Biochemist: The target is a cupin domain-containing protein from Pseudomonadota.

Target sequence: MPPRPSSKSPLGDRSRRRTTADRSDIHVPSPPGPTSLRQTNAQADKIGPKIRHARQLKRLRLKDAAARVGCSESLLSKIECGKTQPSLRMLHAITQALDTSIASLFSDPAREEVSIFRRGARSLVGVGEPTKGAGIRLERLTSYRNGQTIDGNIHIVSPGAWNGGAIHHQGEEIGYVLQGTLELSVGSTTYLLEPGDSFHFPSELPHSYRNPGRTTTRVIWINTPPTF

Starting minibinder: LPQFLYEMLEELEDVLLRYESQGNEVLLIFAERKPGAWVIYVDFRNPKGEKFTVVIRYDEAEGIIYIWPRPWKPRPR

The predicted pose of the binder on its target:
């Protein structure tokens, strides 16, 4: 069955054909693995011990953890010892089995209870394909962590942009308009919100939003749980 | 690990959480480096058995990660 190369990305997606090649041969996408950058290699060397540590915290024998992961005991042992580099799918399976996260395997060991995300240094995520984006970006106020119960973003909405349709999901949402005008639809009612206005509703109600104005709208938007 | 790669892995985790919670099954996670970009692909099968891909693309020039779903396409090998 076909994977579809990305055809709409402005940079390099065009060359989905680089993909080309089959997975075993080339163009290993990440320099990591066998050809990773020095920094990447140092982190890759450290994930094996972190995986072993996570397994030991759950008091699982290698055999039992491998069964949870769905791989051989030999393979998991090699991964823990740094003799084999796991694929991203294997890392997903491992972290699911051990109740941890892929990103945490690559961080330094200090566990920080407090996260500070400085203005101008927060992660930005563009919604939609780069050349066809919806005119919405998310400035991350939280990062995903196992056990996290809230998700927070600043929604940055260009003039005339909208989120593409009504959605609904389990949970509850609260927001606050920082800048610009927000047209918020919840259920069958549409509200026009100005800076300083806030909102709160159950996520199960169908909802959508739009920037009806001529300047950028910015909205703090927090939901729990961090899913939909 | 460069900061942007760490951020891409965090976005990968978010994609996995969101889509799996909707009943989608992860089929493959594949990463590649393209001119000016780093890309992670997550192939899913939805509850109806249809395949699709979520693309996570870091654009080096803008320093922004873009995330979007697309129809699934076969890979050559």
């Amino acid at each position: 069955m076909p994977p579809r190369p990305s055809s709409k990305s402005p940079l390099g997606d065009r060359s989905r054909r680089r993909t080309t090649a089959d997975r075993s041969d080339i163009h290993v996408p990440s320099p990591p693995g066998p050809t990773s950058l020095r920094q990447t290699n140092a982190q890759a060397d450290k994930i094996g011990p972190k995986i072993r540590h996570a397994r030991q915290l759950k008091r699982l024998r290698l055999k039992d953890a491998a069964a949870r992961v769905g791989c051989s005991e030999s393979l998991l042992s090699k991964i823990e010892c740094g003799k084999t580099q796991p694929s991203l799918r294997m890392l997903h399976a491992i972290t699911q089995a051990l109740d941890t996260s892929i990103a945490s395997l690559f961080s330094d060991p200090a566990r920080e209870e407090v996260s500070i995300f400085r203005r101008g240094a927060r992660s930005l995520v563009g919604v939609g394909e780069p050349t066809k984006g919806a005119g919405i970006r998310l400035e991350r106020l939280t990062s995903y962590r196992n056990g996290q119960t809230i998700d927070g973003n600043i929604h940055i909405v260009s003039p005339g942009a909208w989120n593409g349709g009504a959605i609904h999901h389990q949970g509850e949402e609260i927001g606050y308009v920082l800048q610009g005008t927000l047209e918020l639809s919840v259920g069958s009612t549409t509200y026009l919100l100005e800076p300083g206005d806030s909102f709160h509703f159950p996520s199960e109600l169908p909802h959508s939003y739009r920037n009806p104005g001529r300047t950028t709208t910015r909205v703090i938007w927090i939901n729990t749980p961090p899913t939909f | 690990l460069p900061q942007f790669l760490y951020e891409m892995l965090e976005e990968l985790e978010d994609v996995l959480l969101r889509y799996e919670s909707q009943g989608n099954e992860v089929l493959l996670i594949f990463a590649e480096r393209k001119p000016g970009a780093w890309v992670i692909y997550v192939d899913f099968r939805n509850p109806k058995g249809e395949k699709f891909t979520v693309v996570i693309r870091y654009d080096e020039a803008e320093g922004i990660i873009y995330i979007w779903p697309r129809p699934w396409k076969p890979r050559p090998r």

Structural biologist: Every structure and effect on binding here comes from computation, not measurement.

Biochemist: What does E11D, in the binder's first helix, do?

Structural biologist: It is expected to hurt badly. E11 lies against target V125 and forms a salt bridge with target R140, whereas the mutant cannot be placed reliably. Aspartate keeps the charge but is shorter, so reach may matter. The starting design remains the incumbent.

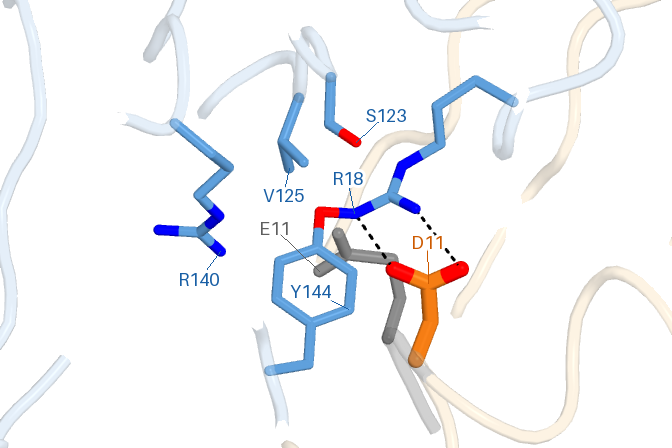
E11D near target V125 and R140, with the old side chain gray, the new one orange and target residues blue. The close-ups each come from a single predicted structure, whose polar contacts are dashed; the text counts only contacts that most of the models share.

Biochemist: And P74W, in a binder loop?

Structural biologist: It scores level with the incumbent and is dropped. The pose shifts, but neither proline nor tryptophan holds a lasting contact with the target.

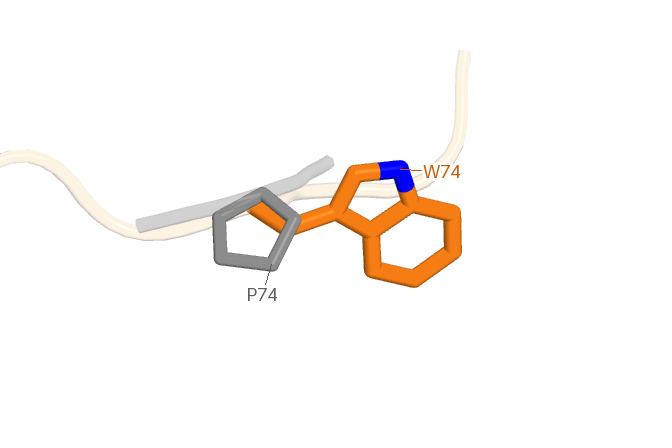
P74W, with the old binder overlaid on the new pose and no target residue near enough to draw.

Biochemist: What about R57K with R70E, in the third and fourth strands?

Structural biologist: Predicted binding is essentially unchanged, so neither stays. Binder position 57 only grazes target P130 with either side chain, and position 70 engages nothing consistently.

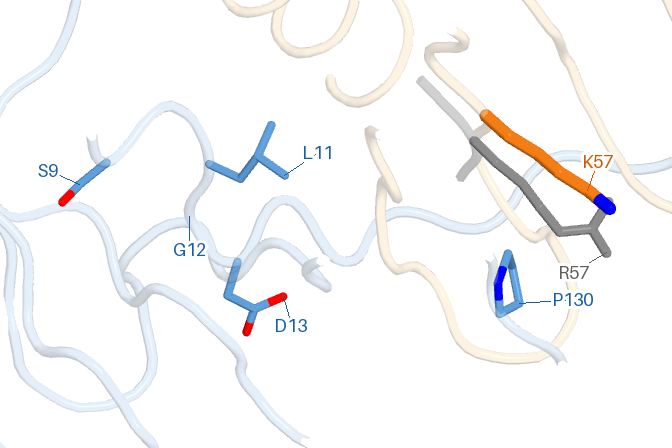
R57K near target L11, D13 and P130.

Biochemist: How does Y6E in the helix fare with P71E in the fourth strand?

Structural biologist: The prediction is a tie, and the incumbent stands. Y6 rests on target A103 and S107 and hydrogen-bonds to R145, while glutamate merely brushes target F106. Binder position 71 stays unengaged. The contacts don't explain why losing tyrosine costs so little.

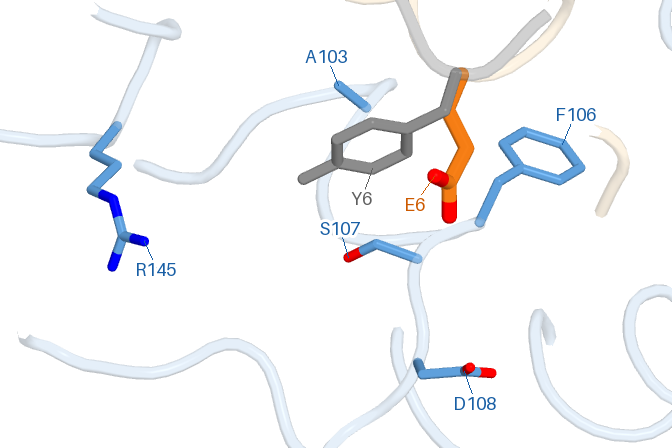
Y6E beside target A103, F106, S107 and R145.

Biochemist: And L16E in the helix, with R75E in a loop?

Structural biologist: This mutant is expected to be a far weaker binder and is discarded. L16 leans on target H92, R75 has no regular partner, and the mutant has no trustworthy pose. Putting a charge at a packed position is the likelier cause, though the replacements aren't separated.

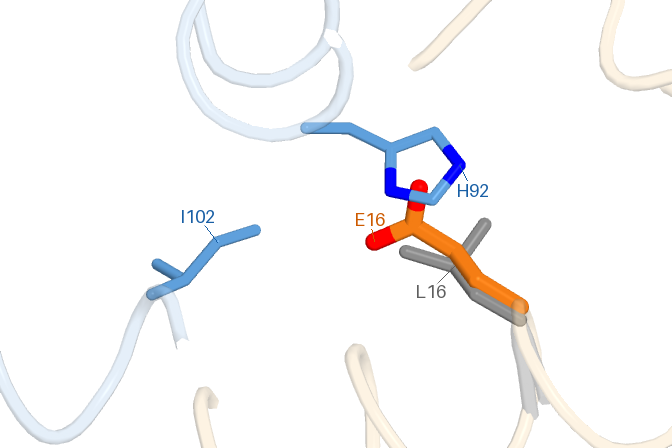
L16E overlaid on the earlier design's pose, near target H92 and I102.

Biochemist: What happens with D14R in the helix and E32W in the first strand?

Structural biologist: The pair comes out far ahead in the prediction and becomes the incumbent. D14 has no stable contact. R14 forms a salt bridge with target D151, hydrogen-bonds to the T142 backbone, and lies against Y144, F228 and R140, despite the last one's like charge. Binder E10 and E13 also gain packing. W32 loses the glutamate's faint touch on target S30. The long, positive arginine plausibly drives the gain, but no mutant isolates it.

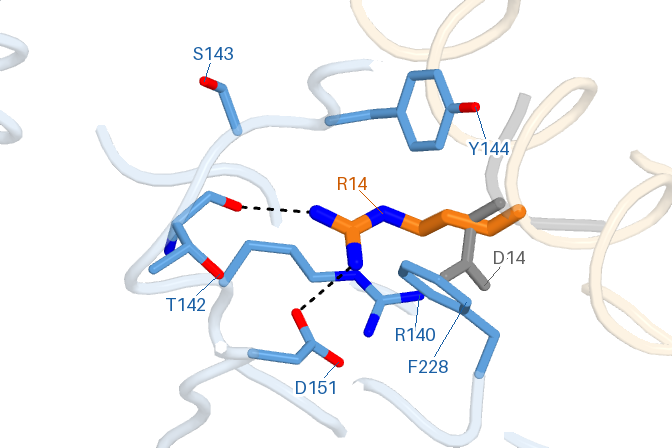
D14R among target R140, T142, Y144, D151 and F228.

Biochemist: What about L1F, at the binder's amino terminus?

Structural biologist: It scores about the same, so leucine stays. Both side chains meet target F106, and the ring trades target T40 for N41. Either hydrophobic residue seems adequate.

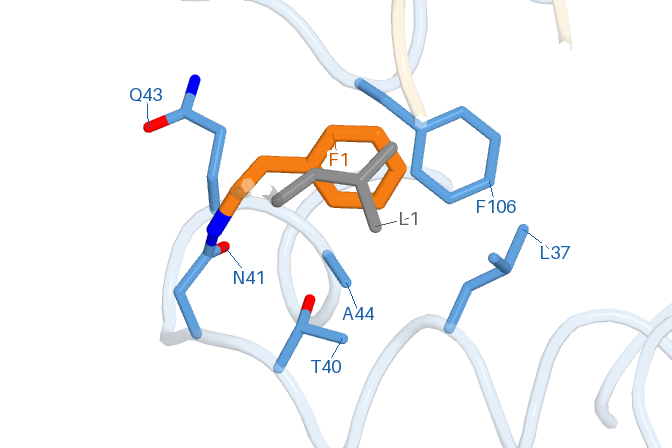
L1F near target T40, N41 and F106.

Biochemist: And E11L with E20T, both in the helix?

Structural biologist: Together they are expected to reduce affinity, and neither is kept. L11 still touches target V125 but cannot form the salt bridge to R140. T20 loses the glutamate's hydrogen bond and packing with target H92. Binder R14 also lets go of target R140 and T142. Lost polar contacts probably matter, though either replacement could be responsible.

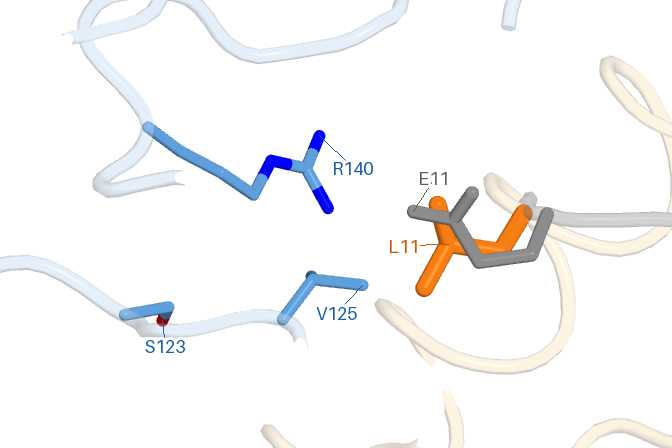
E11L beside target S123, V125 and R140.

Biochemist: How does L17R, in the same helix, compare?

Structural biologist: It draws even in the prediction and isn't adopted. L17 sits against target F228; arginine reaches target Y144 and P226 and hydrogen-bonds to the F228 backbone. The cost of removing water from its charge may offset that bond.

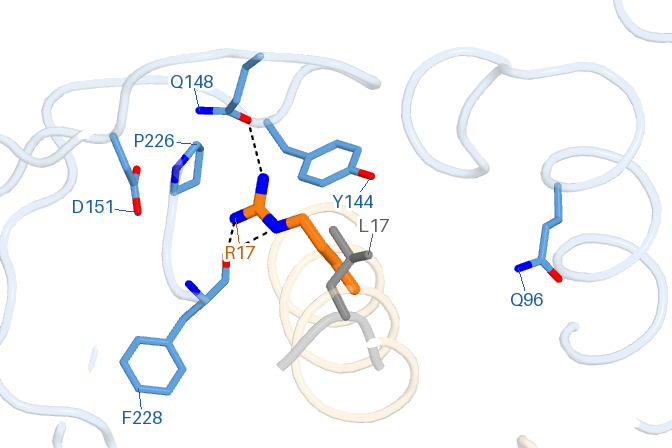
L17R near target Y144, P226 and F228.

Biochemist: What does E7N, earlier in the helix, do?

Structural biologist: It is expected to make little difference, so E7 remains. Both residues rest on target S123, suggesting that this contact needs no charge.

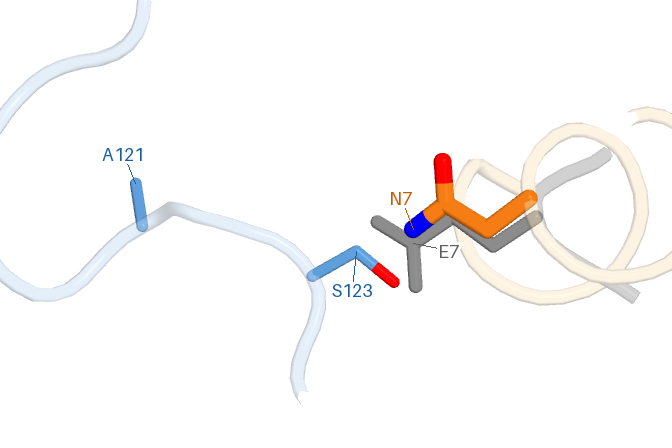
E7N beside target A121 and S123.

Biochemist: And E13D, in the middle of the helix?

Structural biologist: It is expected to enhance affinity, and this mutant becomes the incumbent. Both acids contact target S101, I102 and Y144 and hydrogen-bond to the I102 backbone, but aspartate also bonds to the A103 backbone. The shorter side chain probably seats its carboxylate better at the start of that target helix, where backbone amides need partners. As the pose adjusts, binder L12 takes over from L9 against target I102, and binder R14 and E20 lose some packing.

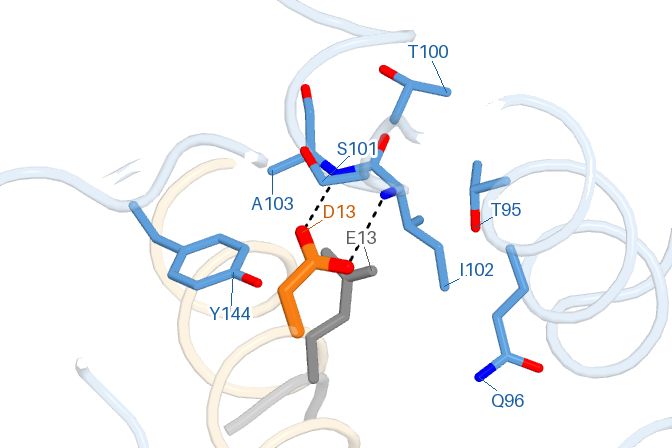
E13D near target S101, I102, A103 and Y144.

Biochemist: What about A31L with R57E, in the first and third strands?

Structural biologist: The mutant scores alongside the incumbent and is set aside. A31 just skims target L88, while leucine settles against target L37. Binder position 57 still only grazes target P130, which may be why reversing its charge is tolerated.

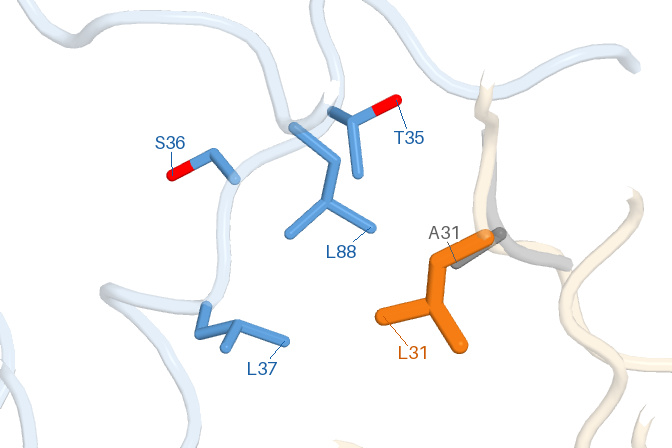
A31L near target T35, S36, L37 and L88.

Biochemist: And E7N combined with L28E, in the first strand?

Structural biologist: Predicted affinity hardly moves, and neither is carried forward. N7 keeps the contact with target S123. L28 has no persistent partner, and glutamate makes only a glancing contact with target R89, without a salt bridge.

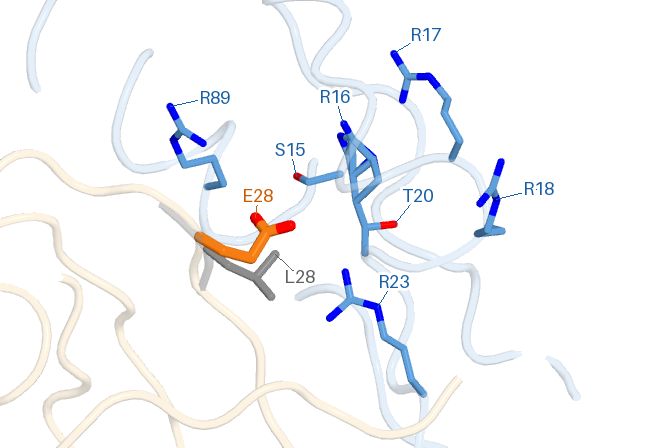
L28E near target R16, R17, R23 and R89.

Biochemist: How do V26Y and Y66V, in the first and fourth strands, fare?

Structural biologist: They come out behind in the prediction, so the incumbent holds. V26 nestles against target R89 and H92, with a backbone hydrogen bond to R89; tyrosine keeps only H92. Binder E20 also loses its hydrogen bond to that histidine. Binder position 66 meets target G126 and P130 either way. That hints at too much bulk at position 26, although losing the ring at 66 could contribute.

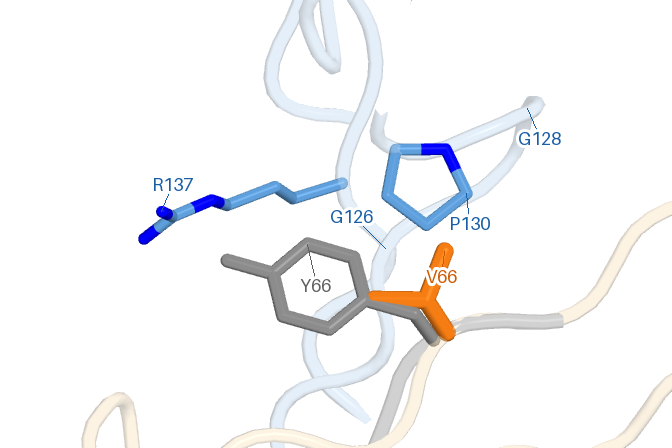
Y66V beside target G126, G128, P130 and R137.

Biochemist: What does A31L do alone?

Structural biologist: It is predicted to be neutral, so alanine stays. In place of a light touch on target L88, leucine contacts target T35 and L37, and its backbone hydrogen-bonds to that of T35. The contacts don't reveal why this brings no gain.

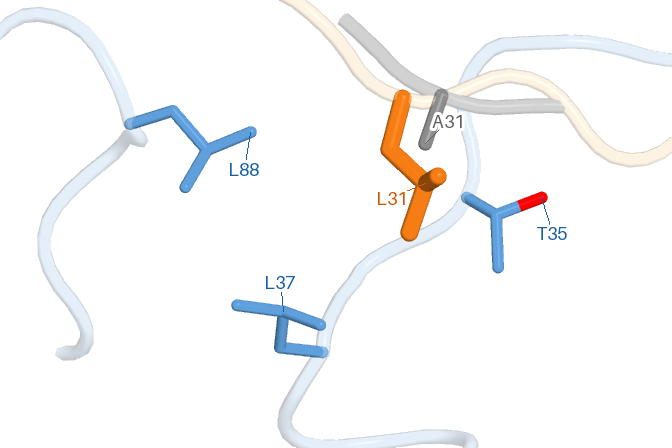
A31L beside target T35, L37 and L88.

Biochemist: Which design is best overall?

Structural biologist: The one carrying E13D, D14R and E32W. It is expected to be a far stronger binder than the start, and its interface is modelled with confidence.

Final sequence: LPQFLYEMLEELDRVLLRYESQGNEVLLIFAWRKPGAWVIYVDFRNPKGEKFTVVIRYDEAEGIIYIWPRPWKPRPR

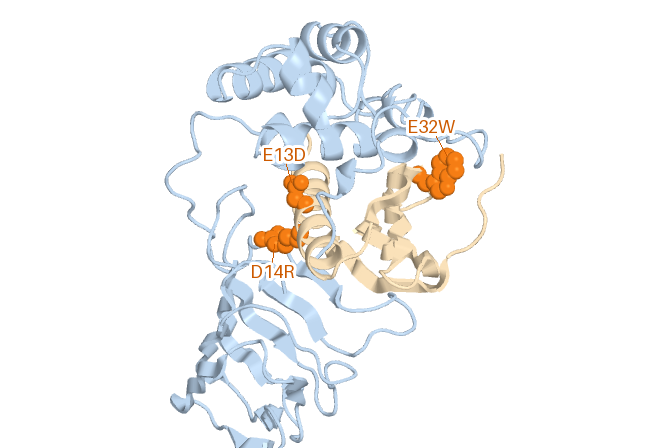
The final complex, with the target pale blue, the binder pale orange and side chains that differ from the start as orange spheres.

Biochemist: So what does this target want from a binder?

Structural biologist: The predictions favor a helix whose charged side chains have suitable reach: glutamate at 11 for target R140, aspartate at 13 for the target's I102 and A103 backbone, and probably arginine at 14 for target D151 and glutamate at 20 for target H92 and Q96. Binder leucines 9, 12 and 16 supply packing alongside them.

In the modelled sheet, binder V26 and I29 cover target R89 and H92, and W32 now touches target P31. Binder residues 64 to 68 run along target residues 124 to 130, combining backbone hydrogen bonds with hydrophobic and aromatic packing.

The predictions argue against shortening binder E11. Less certainly, because the replacements come in pairs, they disfavor an acid at 16, removing the acids at 11 and 20, and combining a bulky residue at 26 with a smaller one at 66. Extra contacts at binder positions 17 and 31 bring no expected benefit.